# Tuning a minibinder against an IS200/IS605 family transposase

The target, a Bacteroidota IS200/IS605 family transposase or one domain of it: MSHVKNYVHCVWGTKARYPFFNETNTRDIMKHIQANARDKEIWIDHLNANQDHIHCLISLRQDQTLADVIKQIKGESSHWINQNIPMARKFSWAANYYASSVSIKMIPIVRQYIQNQEVHHNTKTWAQEEKEYQLMISKLLKPFQWGR

The starting 79-residue minibinder: SEPMVTFIVDIPRRHAARAAELLRGLPGDDNMDVRIVPSPLPEDRARIRIRVPESQAEDNRDYIEVIAILFPLTATELN

A model of the two together, with the target as the first chain:
């Protein structure tokens, strides 16, 4: 039996960074994304949103590609949101995403980072969040020979 | 025996157990001692005491900074 531990922290935004997510819609949207992913055998370990982007910690199976998994999540969720969630304009995701692998020992930290995302008190830009995340990671993965 | 360094972290009580758990789980030497300790702080605050060998103090400062990104806290290093 193969044992594969392949965790990826994925982040993607709404089209034009429009703040589609708020306190009234975020819970239902995240719940639907989790349920649909589970139906497609896509394992989302943690999922949360800010007003204009989401964070997703994905556990990839050996036979899944990241690109296909993200495409499936983005495609189904945008359709479902437009059918089920009142919005001031048509919901759409941005085309691009950020993804970075997560070592096993970092998973608890990344889980807490994702849990901390907030739709109602977030004043940080995407660039500020990226710098903060990279600073956090750098303090944990100091230049030494990991895995020796 | 190597000298020990102590850090005191003051943090909202609702976060203390999780912060201590994360600190204990970070890569490091088995010599790290992380405890929630009694303190004169208001009841909605908690104090975490972290003791490490001096050789690990720089890494532990970095770990506390990581936890500070996750939760609001203040930290003091005792000489």
């Amino acid at each position: 039996m193969s044992h594969v531990k392949n965790y990826v922290h994925c982040v993607w935004g709404t089209k034009a960074r429009y703040p589609f997510f708020n306190e009234t819609n975020t819970r239902d949207i995240m719940k639907h994304i989790q349920a649909n992913a589970r139906d497609k055998e896509i394992w989302i370990d943690h999922l949360n949103a800010n007003q204009d982007h989401i964070h997703c910690l994905i556990s990839l199976r050996q036979d899944q590609t990241l690109a296909d998994v993200i495409k499936q999540i983005k495609g189904e969720s945008s359709h479902w949101i437009n059918q089920n969630i009142p919005m001031a304009r048509k919901f759409s995701w941005a085309a691009n995403y950020y993804a970075s692998s997560v070592s096993i020992k970092m998973i608890p930290i990344v889980r807490q980072y994702i849990q901390n995302q907030e739709v109602h008190h977030n004043t940080k830009t995407w660039a500020q969040e990226e710098k903060e995340y990279q600073l956090m990671i750098s303090k944990l993965l100091k230049p030494f020979q990991w895995g020796r | 025996s190597e000298p020990m360094v102590t850090f005191i972290v003051d943090i909202p009580r609702r976060h203390a157990a999780r912060a201590a758990e994360l600190l204990r789980g970070l890569p490091g030497d088995d010599n790290m001692d992380v405890r929630i300790v009694p303190s004169p702080l208001p009841e909605d605050r908690a104090r975490i005491r972290i003791r490490v060998p001096e050789s690990q103090a720089e890494d532990n400062r970095d770990y506390i900074e990581v936890i500070a990104i996750l939760f609001p806290l203040t930290a003091t290093e005792l000489n």

## The site

The site was mostly helical. The target's I109, M136 and L140 offered a hydrophobic patch, bordered by K105, P108, Q112, Y113, N116 and E132, with K139 and the loop residue K142 forming a positive edge. The binder met it with helix 1, helix 2 and the loop after helix 2. Below, every residue numbered above 100 is the target's, and all others are the binder's.

Each mutant was made from the best design so far, called the parent, and compared with it. All structures and binding outcomes here were computed, and none was measured.

## Contacts across both helices

The first mutant combined H15→N, D44→R and D62→N. H15 in helix 1 and D44 in a loop had no steady hold on the target, while D62 in helix 2 formed salt bridges with the target's K139 and K142. Under these changes, the interface was predicted to become much weaker, and the binder could not be placed reliably. Asparagine keeps aspartate's size without its charge, but the contacts did not reveal which change mattered.

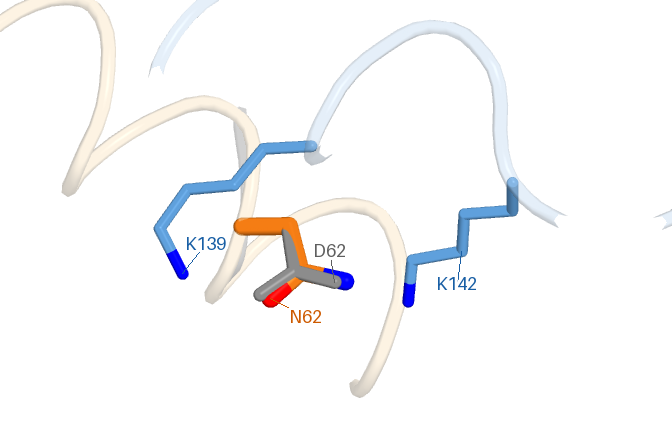
D62→N near the target's K139 and K142, overlaid on the parent's pose, with the old side chain gray, the new one orange and target residues blue. The close-ups each come from a single predicted structure, whose polar contacts are dashed; a bond that most other predictions lack is treated as absent in the text.

Next came R18→L, V66→L and I67→M. R18 hydrogen-bonded to the target's Q112, V66 nestled among I109, M136, K139 and L140, and I67 only grazed I109. This mutant's predicted affinity decreased sharply, and its position on the target was uncertain. A leucine side chain cannot replace arginine's hydrogen bond, and the extra bulk at 66 may have crowded a snug fit.

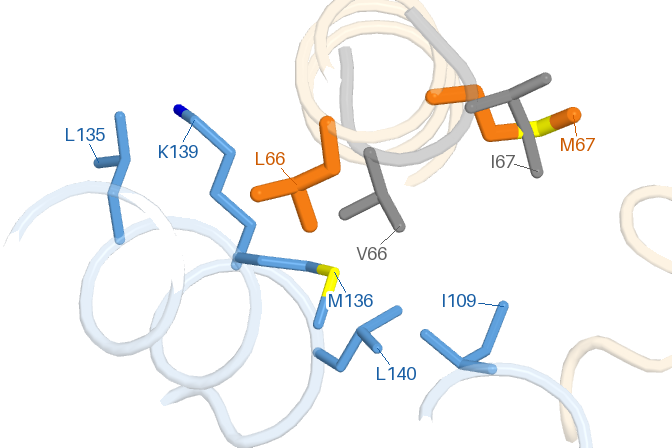
V66→L and I67→M on the parent's pose, beside the target's I109, M136, K139 and L140.

L22→H, L70→Y and F71→N replaced three hydrophobic residues. L22 lay against the target's P108, I109 and Q112. L70 touched I109, Q112, Y113 and M136 and made a backbone hydrogen bond with N116, while F71 rested on Q112. Upon these changes, the complex was computed to form far less readily, with no dependable arrangement. Polar groups probably suited this greasy face poorly, since burying them costs their hydrogen bonds to water.

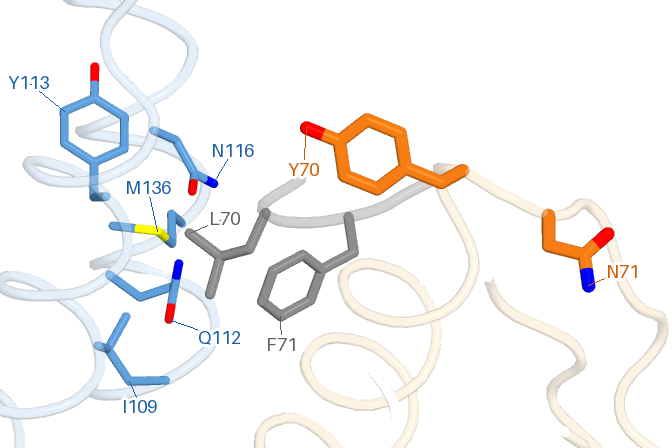
L70→Y and F71→N on the parent's pose, facing the target's I109, Q112, Y113, N116 and M136.

Another mutant carried L22→V, P27→D and D62→E. Besides L22's packing and D62's salt bridges, this involved P27, which leaned on the target's K105. By the model's reckoning, it was a far weaker binder than the parent, and its placement was doubtful. Valine may have been too short to do the work of L22. Glutamate preserved the charge at 62, so retaining that charge was evidently not enough.

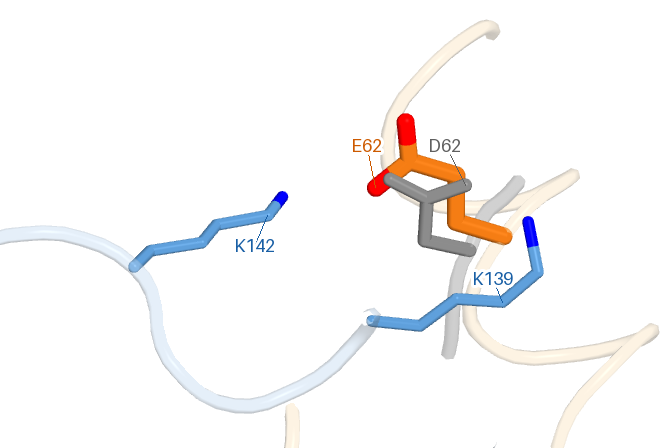
D62→E beside the target's K139 and K142.

## Helix 2 and the loop beyond it

D62→N, E65→Q and I69→E all fell in helix 2. D62 and E65 both paired with the target's K139, and I69 packed against E132 and M136. With these changes, the modelled interface became much weaker and no trustworthy pose emerged. K139 was left without either acidic partner, and the new glutamate would have faced the like-charged E132. Either could have contributed.

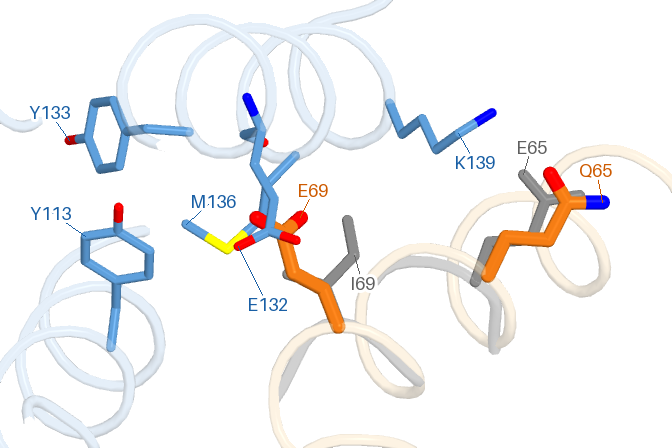
I69→E and E65→Q on the parent's pose, near the target's E132, M136 and K139.

The following mutant joined D62→Q, Y63→F and L70→H. D62 bridged to the lysines, Y63 lay on the target's L140, and L70 reached into the hydrophobic patch. Its computed affinity fell steeply, leaving the binding geometry unresolved. A polar ring at 70 plausibly fitted worse than leucine between I109 and M136, though the lost charge and tyrosine hydroxyl could also have counted.

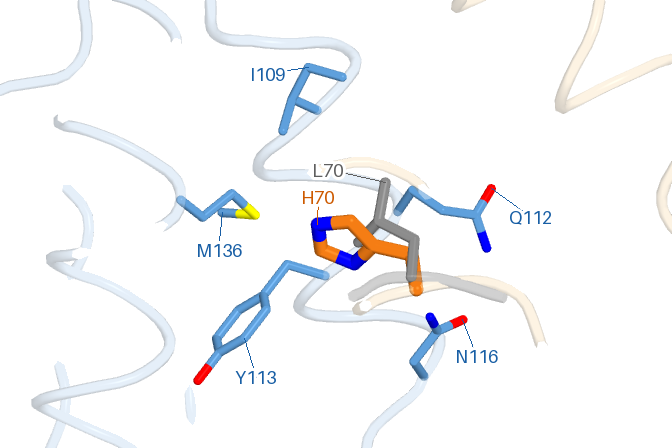
L70→H on the parent's pose, among the target's I109, Q112, Y113, N116 and M136.

E65→Y, I67→E and F71→H altered the salt bridge to the target's K139, a glancing contact with I109 and the packing on Q112, respectively. The complex was predicted to form much less readily, and the model settled on no convincing pose. Tyrosine cannot form a salt bridge with lysine, and glutamate at 67 may have put a charge too near the hydrophobic patch.

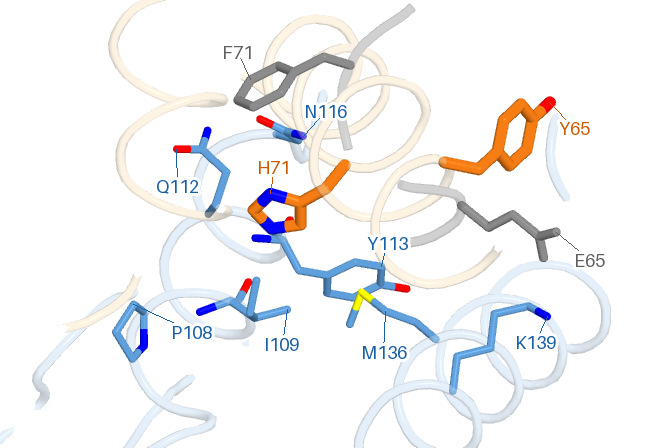
F71→H and E65→Y on the parent's pose, with the target's Q112, K139 and nearby residues.

In the mutant with E58→A, Y63→H and F71→L, E58 had made no lasting contact, whereas Y63 and F71 covered the target's L140 and Q112. The model judged it a much weaker binder than the parent and could not dock it with confidence. Both aromatic residues gave way to smaller ones, which may have thinned the packing at both ends of the patch.

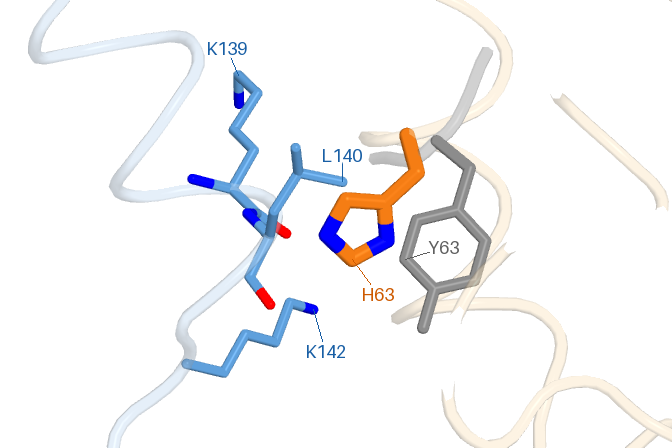
Y63→H on the parent's pose, near the target's K139, L140 and K142.

D59→S, Y63→S and E65→S put serines along helix 2, where the parent paired with the target's K142, packed on L140 and paired with K139, respectively. Under these changes, the expected interface weakened greatly, with no reliable structure for the complex. Serine is short, uncharged and a modest helix former, so it probably replaced neither the salt bridges nor the ring.

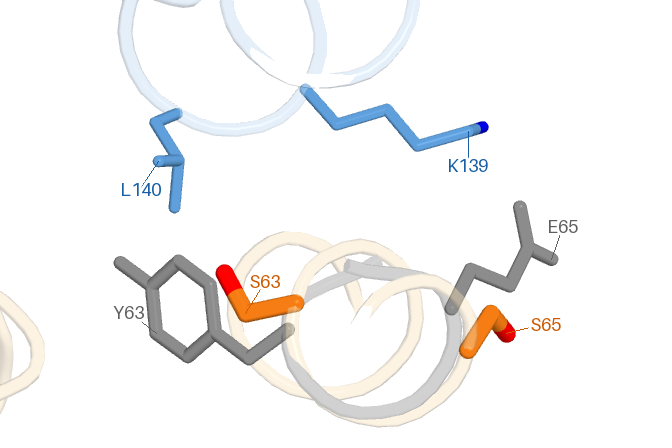
E65→S and Y63→S on the parent's pose, opposite the target's K139 and L140.

## The hydrophobic patch and its lysine edge

L22→K, Y63→Q and F71→M changed the residues lying on the target's P108, I109 and Q112, on L140, and on Q112, respectively. Predicted affinity dropped heavily, and the pose was again uncertain. Lysine would have brought a charge against proline and isoleucine, while the flexible glutamine and methionine may have been poor substitutes for flat rings.

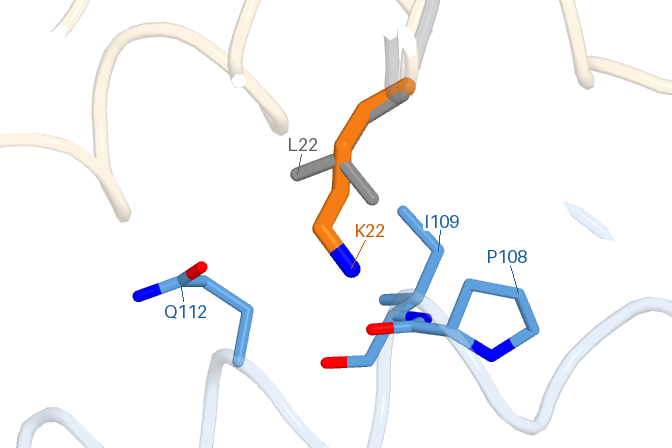
L22→K on the parent's pose, against the target's P108, I109 and Q112.

Then came M4→R, D62→N and E65→D. M4, in the first strand, had no steady contact, while D62 paired with the target's K139 and K142, and E65 with K139. Upon these changes, the complex was computed to form more readily, and this mutant became the parent. R4 made no steady contact either. N62 still packed against K139 but gave up both salt bridges and its contact with K142, while the shorter D65 kept its bridge to K139.

One acid beside K139 therefore seemed sufficient, although the contacts did not explain the gain. D62→N had also appeared in two much weaker predicted binders, a reminder that a change cannot be judged apart from its companions.

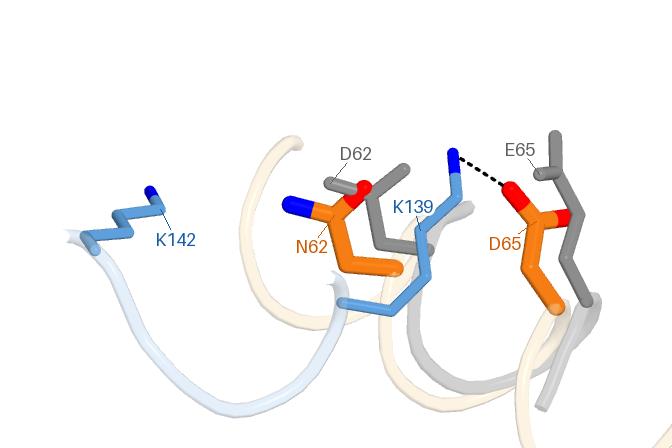
D62→N and E65→D beside the target's K139 and K142.

On the new parent, R18→E, N62→D and V66→I altered the hydrogen bond to the target's Q112, the contact with K139 and the packing at the heart of the patch. By the model's reckoning, this mutant bound far more weakly, with no credible pose. D62 merely restored the starting residue, so suspicion fell more on losing arginine's hydrogen bond or enlarging V66.

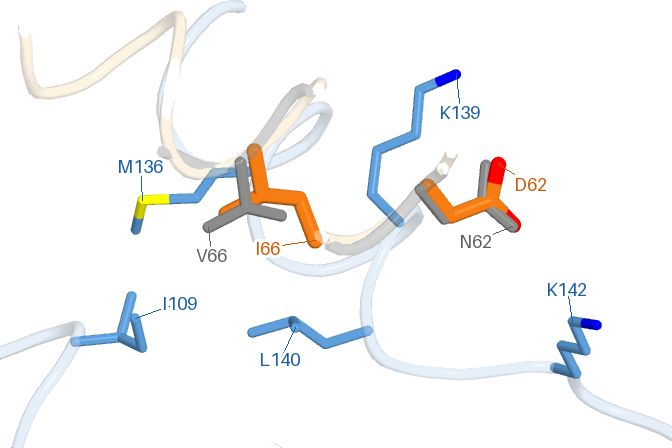
V66→I and N62→D on the parent's pose, with the target's I109, M136, K139, L140 and K142.

## Helix 1 and the surrounding positions

R18→L, L26→F and P27→L all lay in helix 1. R18 bonded to the target's Q112, L26 packed against I109 and L140, and P27 by now only brushed K105. With these changes, the predicted interface became far weaker and the binder's location was unclear. The R18 hydrogen bond was again forfeited, and phenylalanine may have been too large for the space L26 filled.

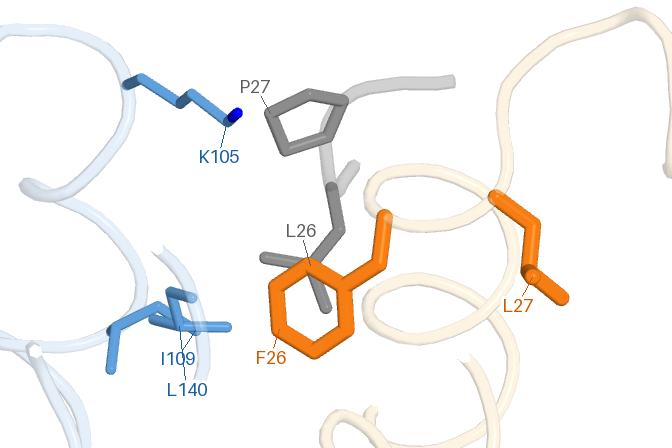
L26→F and P27→L near the target's K105, I109 and L140.

Another mutant combined P27→L with the loop changes M32→S and L73→T. Of the old residues, only P27 reached the target, lightly, at K105. Predicted affinity increased, and this mutant became the parent. None of the new side chains made steady contact, but the unchanged L26 gained packing and a backbone hydrogen bond with K105, and Y63 also hydrogen-bonded to that lysine. Removing the rigid proline may have let helix 1 settle differently, though the loop changes could share the credit.

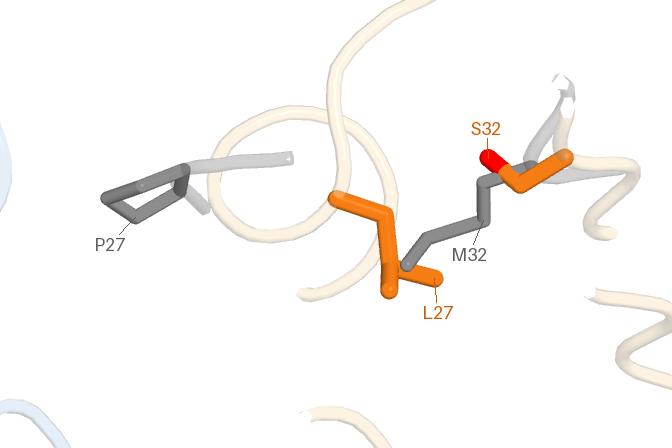
P27→L and M32→S, with the old binder overlaid on the new pose and no target residue close enough to draw.

R4→E, N31→G and A68→G changed strand, loop and helix positions that had no steady contact with the target. The complex was computed to form about as readily, and the parent was kept. The new residues stayed out of the interface too. Tolerance of a charge reversal suggested that R4's positive charge was not essential.

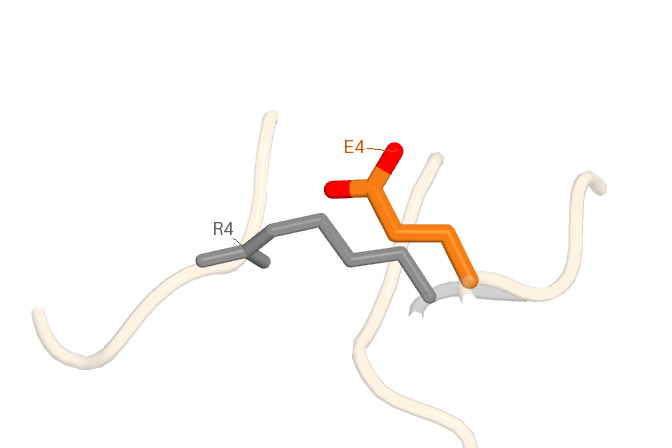
R4→E, with no target residue near enough to be drawn.

L22→I, D59→S and N62→Y altered the packing on the target's P108, I109 and Q112, the salt bridge to K142 and the contact with K139. The model rated this mutant a far weaker binder than the parent. I22 kept I109 and Q112 but missed P108, and the binder's L70 lost touch with I109. S59 met P143 instead of pairing with K142, while Y62 lay against K139, K142 and P143. The added contacts at the edge apparently could not repay looser central packing and a lost salt bridge.

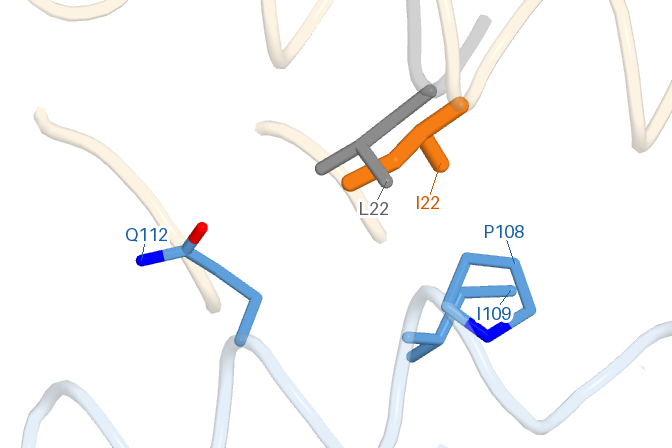
L22→I beside the target's P108, I109 and Q112.

## What the target asks of a binder

The best design carried M4→R, P27→L, M32→S, D62→N, E65→D and L73→T. It had a confidently modelled interface and was predicted to bind far better than the start.

Its sequence: SEPRVTFIVDIPRRHAARAAELLRGLLGDDNSDVRIVPSPLPEDRARIRIRVPESQAEDNRNYIDVIAILFPTTATELN

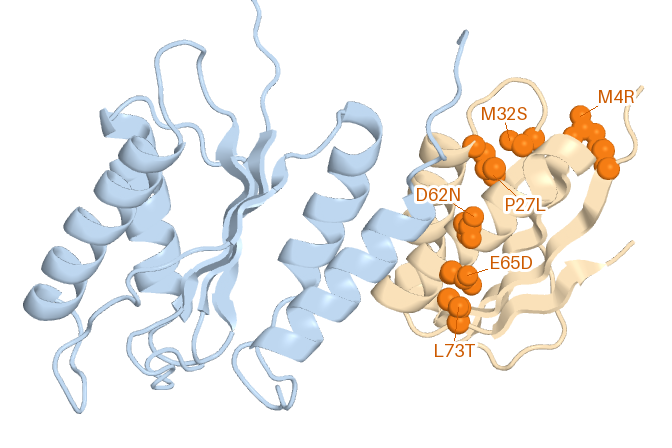
The final complex, with the target pale blue, the binder pale orange and the side chains that differ from the start as orange spheres.

The predictions favored a closely fitted hydrophobic center, with the binder's L22, L26, V66, I69 and L70 covering the target's I109, M136, L140 and their neighbors. Around it, they favored R18 and F71 against Q112, L70's backbone bond with N116, and Y63 packing on L140 while joining L26's backbone in hydrogen bonds to K105. At the positive edge, the preferred arrangement was an acid at 59 for K142 and one at 65 for K139, with a neutral asparagine at 62.

The predictions disfavored mutants that put polar or charged groups in the center, replaced R18, Y63 or F71, or removed the acid at 59 or 65. Even conservative swaps at 22 and 66 appeared only in much weaker predicted binders. Because changes always came in groups, these preferences remained inferences, but both predicted gains left the hydrophobic center intact and altered only its rim and positions outside the interface.